The target is a histidine kinase from Gordonia, or possibly one domain of it.

Target sequence: MTDANDHTAGESRISHVGSFRFLFDTQEWEWSDEVAEMHGYRPGEVTPTTELIAGHKHPDDRQSFEELLATMLDRRIPFSSRHRIVDTEGQVRHVAVVSQQLTDESGTVIGAEGFYLDLTAIEEKAVKDRVDEHVARFREHQGVIEQAKGMISLAYGVSADRAFEVMRWRSQTANVKVNELARSIVTGVHKYVVLPDPVRQSFDHLLLNAHQTDNQSSPHSNSH

Starting minibinder sequence: SEDEEAIEQIKQFMKFMKAMAENKEDPSSAEERLAMLDNVYEFIKAIIENSGLSEETKKELLDLLEKTYQESKEIIKEQAQ

In silico complex, binder last:
């Protein structure tokens, strides 16, 4: 008789992973101590049932789990899935379940066996990286749109807001995303638009003297 | 020994990772299965790297993990064609 609780002499166990078995015909579940702990139970505190397990699925994942389980039972196949569980303390954990066929001594498939992998830390990092990538892409897209707005505003003598509306109109009529249209404009202006000499000379004057306008308009702009 | 038990468990994770890839009857999309494969790969990698195993043993297991991961990824991609 060994009281092999959740922190026994076998605490050399790999953390964040646990094993399970599921029998198709009886729908009986077996959990290792680690799977019970992932759900918030002490080892042996509960006997897992389909109802208990479904109740621990995150509400948004519950229907998907029930559909997968029904398919697994109907076709007598193992499954692999990723979903969220809510433990007895209300903590959400991201788990991956990987499994294979469980066979009896005669080779008949009787269920599934496999592992629960607690991916919570990995999933939290992946979400952060995806958000960071999205923010970077948004900044790039906005930058090219602002460049195109400036070019259109100059070319047609319109406000930046009006320039954007021209781009939106053309985006819709050509069925092209606004940022793609803007990129084409910015690239194409260098290849296909030639400024008349008076316009270029006016830009030269503006460019070469813009610091003096700022310098004259600011008391702390000095002649250093 | 505890090292031998840890090594065998890590190899079992790799076996199940590959079995997941080989399951043609899995209703999940190829994209979902590839994403899950990546998560399982990163999990096993972290277990190996944070283990108390020797650096030589870690290297051997990481090499095996990488090989198994690439094979599993190709299996999923081929099933999707």
């Amino acid at each position: 008789m060994t009281d092999a609780n959740d922190h026994t002499a076998g605490e050399s166990r790999i953390s964040h992973v646990g094993s399970f078995r599921f029998l198709f015909d009886t729908q009986e579940w077996e959990w290792s101590d680690e799977v019970a702990e992932m759900h918030g139970y002490r080892p042996g505190e509960v006997t897992p049932t389909t109802e208990l397990i479904a109740g621990h699925k995150h509400p948004d994942d519950r229907q998907s789990f029930e559909e997968l389980l029904a398919t697994m039972l109907d076709r007598r196949i193992p499954f692999s899935s990723r979903h969220r569980i809510v433990d007895t303390e209300g903590q959400v954990r991201h788990v991956a379940v990987v499994s294979q066929q469980l066979t009896d001594e005669s080779g008949t498939v009787i269920g599934a066996e496999g592992f629960y992998l607690d991916l919570t830390a990995i999933e939290e990092k992946a979400v952060k990286d995806r958000v960071d990538e999205h923010v970077a892409r948004f900044r790039e897209h906005q930058g090219v749109i602002e460049q195109a707005k400036g070019m259109i505003s100059l070319a047609y003598g319109v406000s930046a807001d009006r320039a954007f509306e021209v781009m939106r109109w053309r985006s819709q009529t050509a069925n092209v995303k606004v940022n793609e249209l803007a990129r084409s404009i910015v690239t194409g202006v260098h290849k296909y638009v030639v400024l008349p000499d008076p316009v270029r000379q006016s830009f030269d004057h503006l460019l070469l003297n813009a610091h003096q306008t700022d310098n004259q308009s600011s008391p702390h702009s000095n002649s250093h | 020994s505890e090292d031998e038990e840890a090594i065998e468990q890590i190899k079992q994770f790799m076996k199940f990772m590959k079995a997941m890839a080989e399951n043609k009857e899995d209703p999940s999309s190829a994209e979902e299965r590839l994403a899950m494969l990546d998560n399982v790969y990163e999990f096993i990698k972290a277990i190996i790297e944070n283990s108390g195993l020797s650096e030589e043993t870690k290297k051997e297991l990481l090499d095996l993990l990488e090989k198994t991961y690439q094979e599993s990824k190709e299996i999923i991609k081929e099933q999707a064609q």

All structures here are predicted, and every binding outcome is inferred from them rather than measured.

The first design makes the changes Q9T+F16I in the binder's first helix. Q9 rests against target I14, while F16 covers a strand surface formed by target V98, S99, Q100, E113, G114 and F115. The predicted effect on binding is unfavorable, so the starting design stays. The binder adopts a different pose, with T9 hydrogen-bonding to target H16 and I16 touching target V17 and F115. A short, branched side chain probably covers the strands less well than a ring, although Q9T may share the blame.

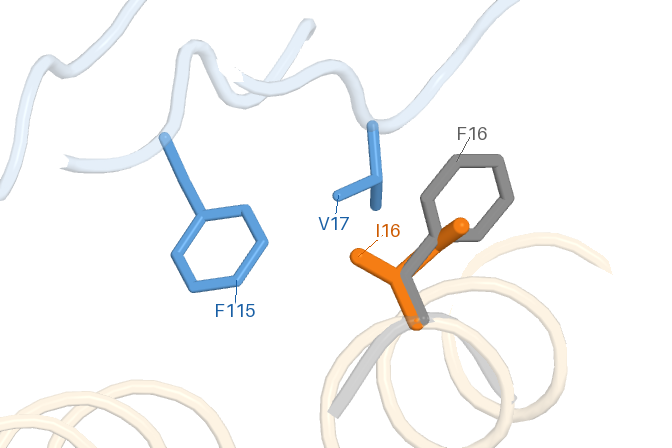
F16I beside target V17 and F115, with the old side chain in gray, the new one in orange and target residues in blue. Each close-up shows one of several predicted models, with close polar atoms joined by dashes; the text follows the consensus of the predictions, so the two can differ.

Q12R+F16S replaces the same ring along with binder Q12, which also lies against target F115. The expected effect on affinity is detrimental, and neither change is kept. R12 only grazes F115, S16 retains F115 alone of the ring's partners, and binder E25 loses its backbone hydrogen bond to target R75. Small, polar serine plausibly leaves much of the patch uncovered.

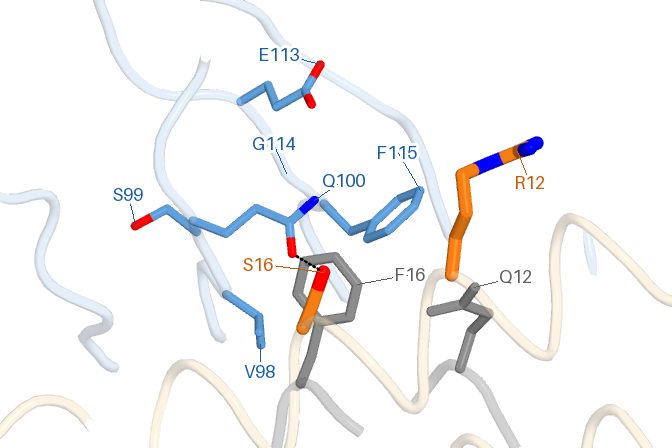
F16S and Q12R near target V98 to Q100 and E113 to F115.

F16L+M36R+F43V reaches into the second helix as well, where M36 contacts target S80, S81 and A96, and F43 sits among target H16, V17, L117, L119 and I122. The combination is worth a look because it is predicted to impair binding severely, and it is dropped. The binder cannot be placed reliably, so its new contacts are unknown. Removing both rings while charging a nonpolar position may sacrifice too much hydrophobic packing.

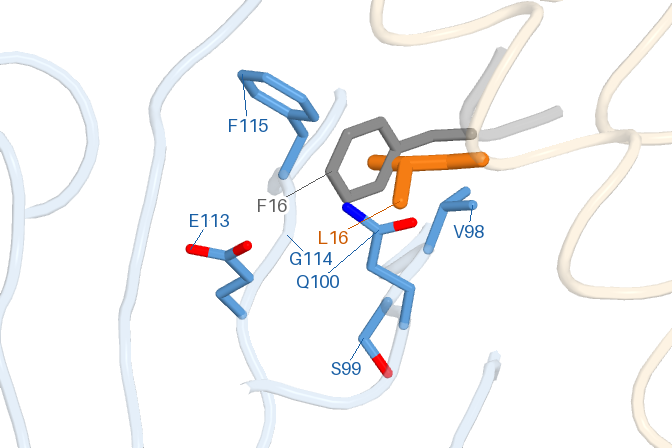
F16L with target V98 to Q100 and E113 to F115.

In F16I+M20E+N39G, the ring changes alongside first-helix M20, which touches target S80, and second-helix N39, which touches target L119. The prediction rates the effect on binding as strongly unfavorable, leaving the start in place. No dependable pose emerges. Beyond the missing ring, an interfacial charge and a helix-loosening glycine are possible liabilities.

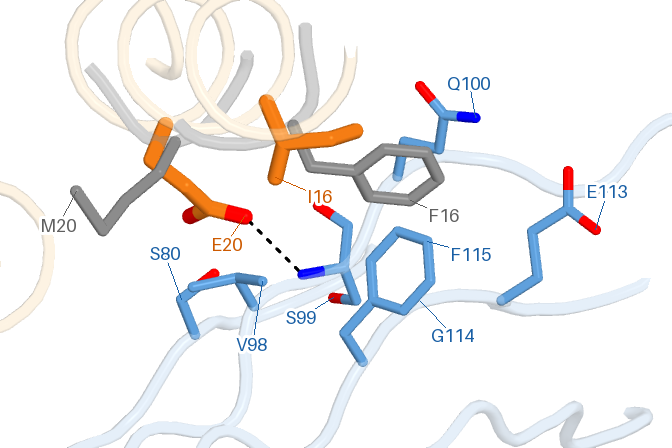
F16I and M20E near target S80, V98 to Q100 and E113 to F115.

A35E+I47G alters the second helix, where A35 has no stable target contact and I47 leans on target I14. The computed effect on affinity is beneficial, making this the best design so far. E35 finds no steady partner in this model, and G47 hardly reaches I14. The gains appear in the first helix: binder D3 hydrogen-bonds to target S12, A6 settles against that serine, and Q9 hydrogen-bonds to the backbone of target I14. Removing bulk at position 47 may let this target loop approach the first helix, though the changes are not tested separately.

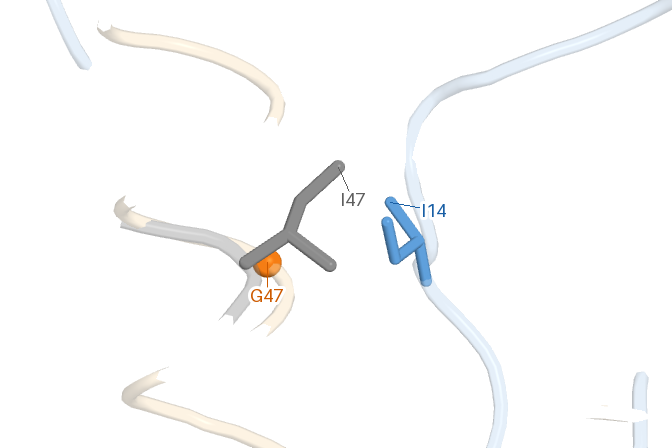
I47G beside target I14.

On this new background comes E2K+F43Y+I44V. Binder E2 and I44 brush target S12 and I14, respectively, while F43 now meets target I14 as well as its earlier partners. This design merits attention because modelled binding is far weaker, and it is discarded. K2 forms a salt bridge with target D6, V44 remains marginal, and Y43 keeps most of the packing while hydrogen-bonding to the target backbone at S15, H16 and V17. These contacts do not explain the loss, although burying a hydroxyl can cost more than its hydrogen bonds repay.

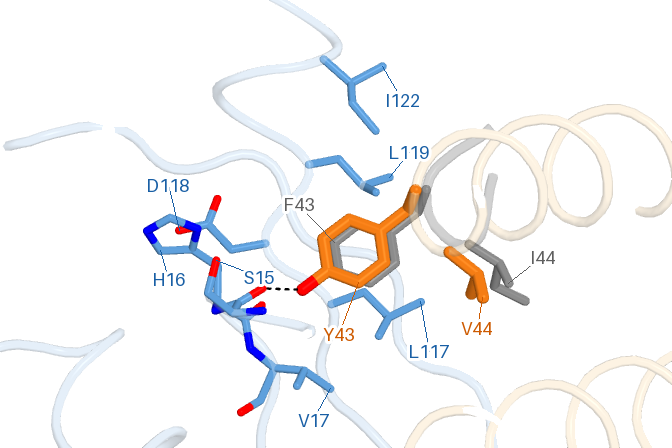
F43Y and I44V near target S15 to V17, L117 to L119 and I122.

F13L+F16D changes neighboring rings on the first helix: F13, which contacts target I14, V17 and F115, and F16 on the strand surface. The predicted effect on binding is highly unfavorable, and the pair is rejected. There is no trustworthy pose to inspect. Aspartate is the likelier culprit, since its charge would face a partly nonpolar patch that also holds target E113.

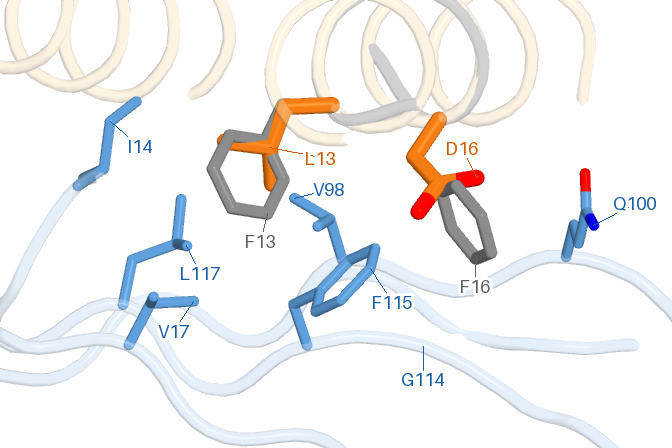
F16D and F13L with target I14, V17, V98, Q100, G114, F115 and L117.

E5W+F16N+F43D replaces first-helix E5, which has no consistent partner, and the rings that meet target F115 and L117, respectively. The expected effect on affinity is sharply detrimental, and the best design so far stands. Again the binder's placement is uncertain. Short polar side chains presumably cannot supply the packing of the rings, and a tryptophan elsewhere does not appear to compensate.

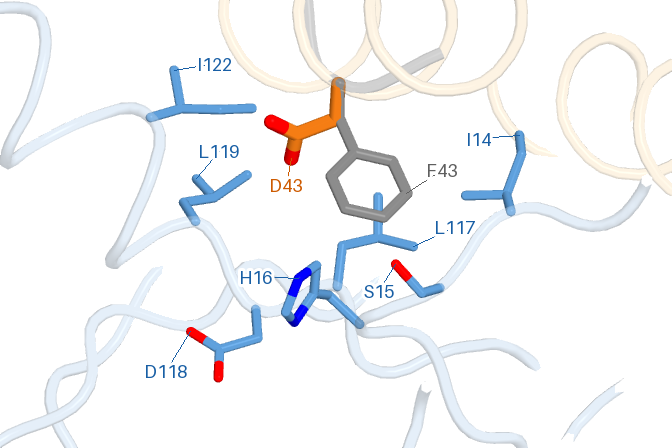
F43D with target I14 to H16, L117 to L119 and I122.

The next design is F13L+M14I+N39H. Binder F13 contacts target I14, V17 and F115, its neighbor M14 has no lasting target contact, and binder N39 lies against target L119. The set is of interest because it improves predicted binding, and all three changes are carried forward. L13 keeps target V17 and F115, the binder's new I14 stays unengaged, and H39 retains L119 while adding packing and a hydrogen bond with target R82. Histidine may help by spanning those residues with a polar ring, but its contribution is not isolated.

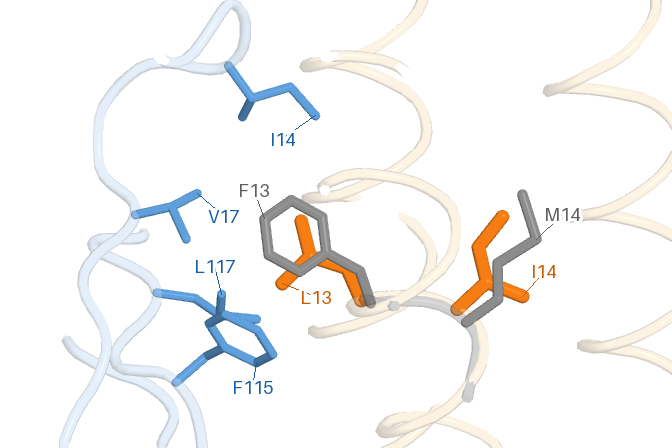
Binder F13L and M14I near target I14, V17, F115 and L117.

M36L alone changes a second-helix residue that now touches target S80, S81, R82 and A96. The prediction lists its effect on binding as favorable, and it joins the best design so far. L36 keeps S80 through R82 but gives up A96, while binder M20 gains contact with target V98. Leucine is still hydrophobic but shorter and less flexible, which may let the helices seat better on the strands.

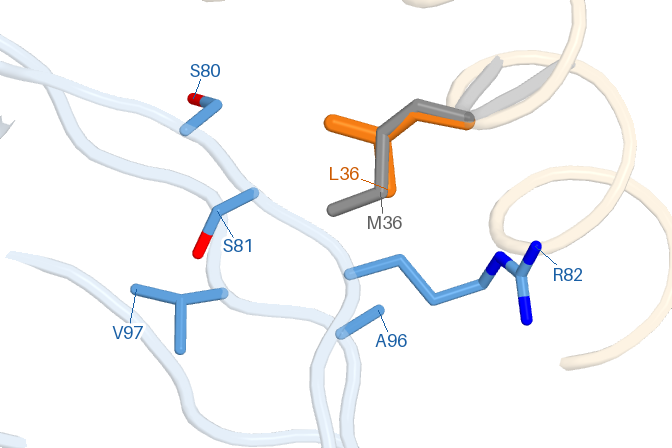
M36L beside target S80, S81, R82, A96 and V97.

A6E+F16Y+F43A changes first-helix A6, which nestles against target S12 and R13, together with the rings on the F115 and L117 patches of the target. The computed effect on affinity is heavily detrimental, so none is retained. The pose shifts, E6 merely skims the target loop, and A43 holds only L117. Y16 preserves the ring's contacts and adds hydrogen bonds to target Q100 and E113. Lost packing at positions 43 and 6 is thus a likelier cause than the tyrosine, whose own effect is unresolved.

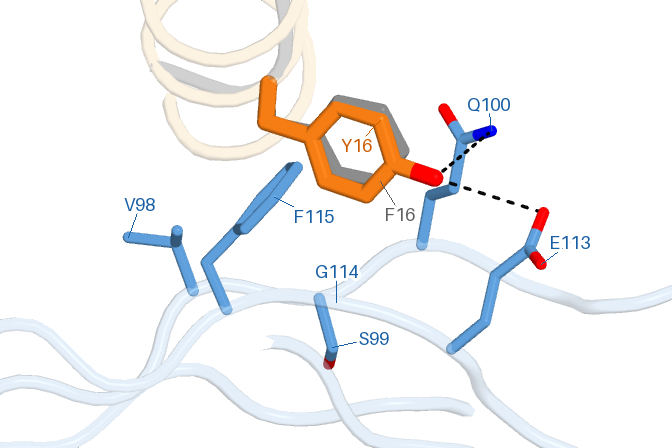
F16Y beside target V98 to Q100 and E113 to F115.

E31D shortens a second-helix residue with no persistent target contact. It is instructive because it leaves predicted binding about the same, and it is not adopted. D31 likewise finds no partner, as suits a conservative change outside the interface. A close approach of like charges, binder E2 and target E11, disappears without evident benefit.

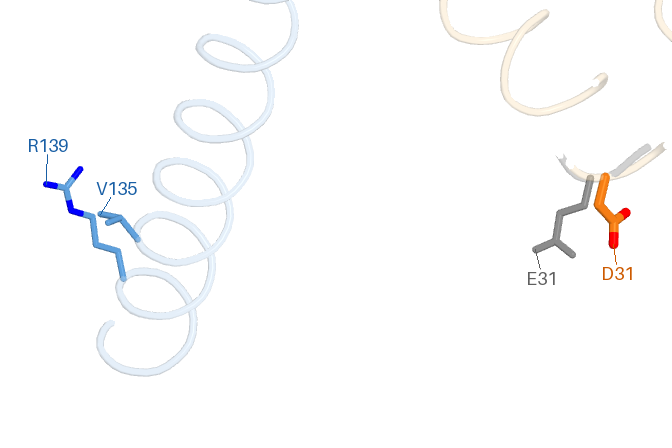
E31D with target V135 and R139.

D3E+L13F lengthens binder D3, which hydrogen-bonds to target S12, and restores the ring where L13 meets target V17 and F115. The modelled effect on binding is unfavorable, so D3 and L13 remain. E3 has no stable contact, and although F13 regains target I14, binder Q9 stops packing there and M20 loses target V98. Glutamate may be too long for the serine hydrogen bond, or the ring may displace its neighbors.

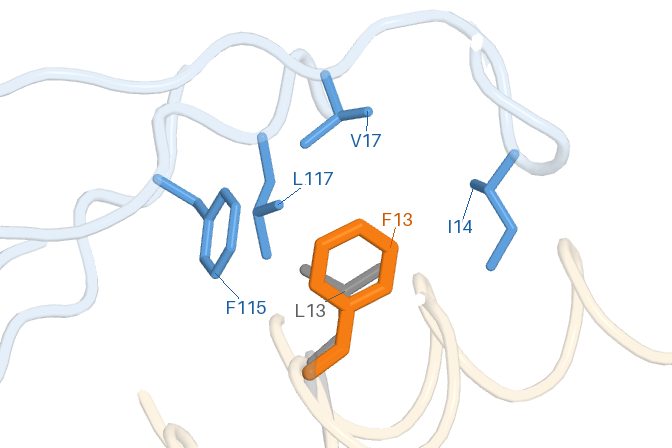
L13F near target I14, V17, F115 and L117.

D3H+Y41T+E78L replaces the same partner of target S12, plus second-helix Y41 and third-helix E78, neither of which steadily touches the target. Essentially no effect on affinity is expected, and the changes are left behind. H3 scarcely reaches S12, T41 and L78 remain unengaged, and binder M20 again loses target V98. Neither that contact nor the D3 hydrogen bond therefore seems essential, though the separation of binder E2 from target E11 could offset their loss.

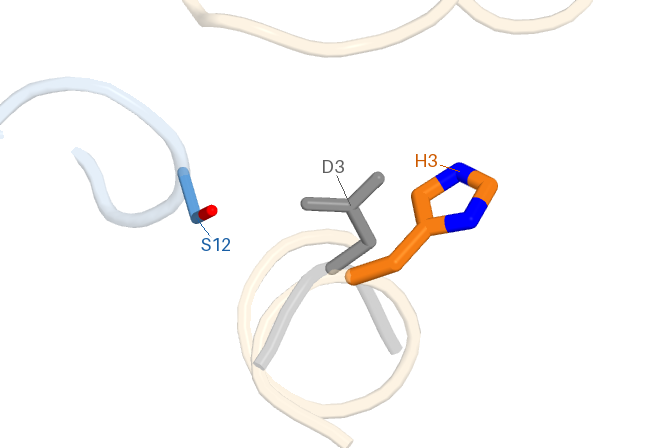
D3H beside target S12.

E2H+S51Y+Q81Y changes binder E2, close to the like-charged target E11, loop residue S51, which rests on target S12, and terminal Q81, which lacks a regular partner. The design is worth examining because predicted binding hardly moves, and it is not taken up. H2 contacts target G10 and S12, Y51 lies against target H7, R13 and I14 with hydrogen bonds to H7 and the E11 backbone, and Y81 reaches target I145. Binder E5 and A6 gain hydrogen bonds to target S12, but A6 loses its packing with target R13, as do binder Q9 and F43 with target I14. The gains and losses along this loop may simply cancel.

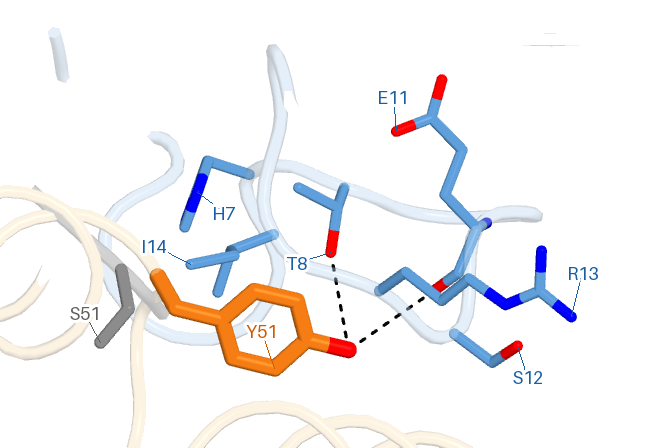
S51Y near target H7, T8 and E11 to I14.

The best design overall carries F13L+M14I+A35E+M36L+N39H+I47G and is predicted to bind far better than the start. In its confidently modelled interface, binder E35 forms a salt bridge with target R82, while H39 packs against R82 without the earlier hydrogen bond.

Final sequence: SEDEEAIEQIKQLIKFMKAMAENKEDPSSAEERLELLDHVYEFIKAGIENSGLSEETKKELLDLLEKTYQESKEIIKEQAQ

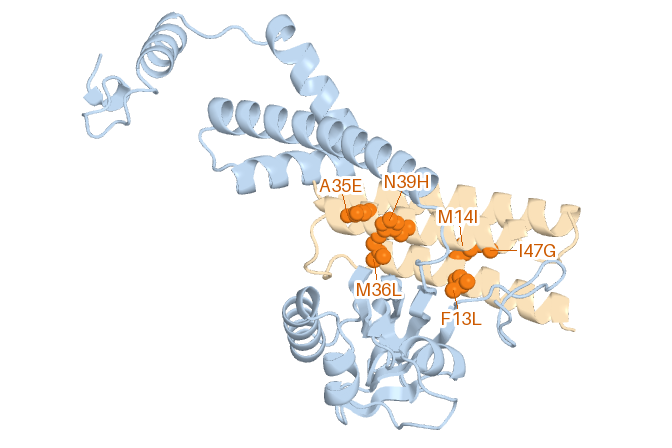
The final complex, with the target in pale blue, the binder in pale orange and side chains that differ from the start as orange spheres.

Against this target, the predictions favor a binder anchored by phenylalanines: F16 across target V98 to Q100 and E113 to F115, and F43 among target V17, L117, L119 and I122. Every design replacing either fares worse, although neither is changed alone. Between them, the models prefer leucine to methionine at binder position 36, against target S80 to R82, and accommodate leucine at 13, against target V17 and F115. As parts of combined changes, they also favor E35 and H39 beside target R82, and glycine at 47 near target I14. The main things to avoid are smaller or charged side chains at the anchors and, more tentatively, a hydroxyl at 43. Extra contacts along the target's N-terminal loop bring no predicted gain when they come at the expense of existing packing by Q9 and F43 of the binder.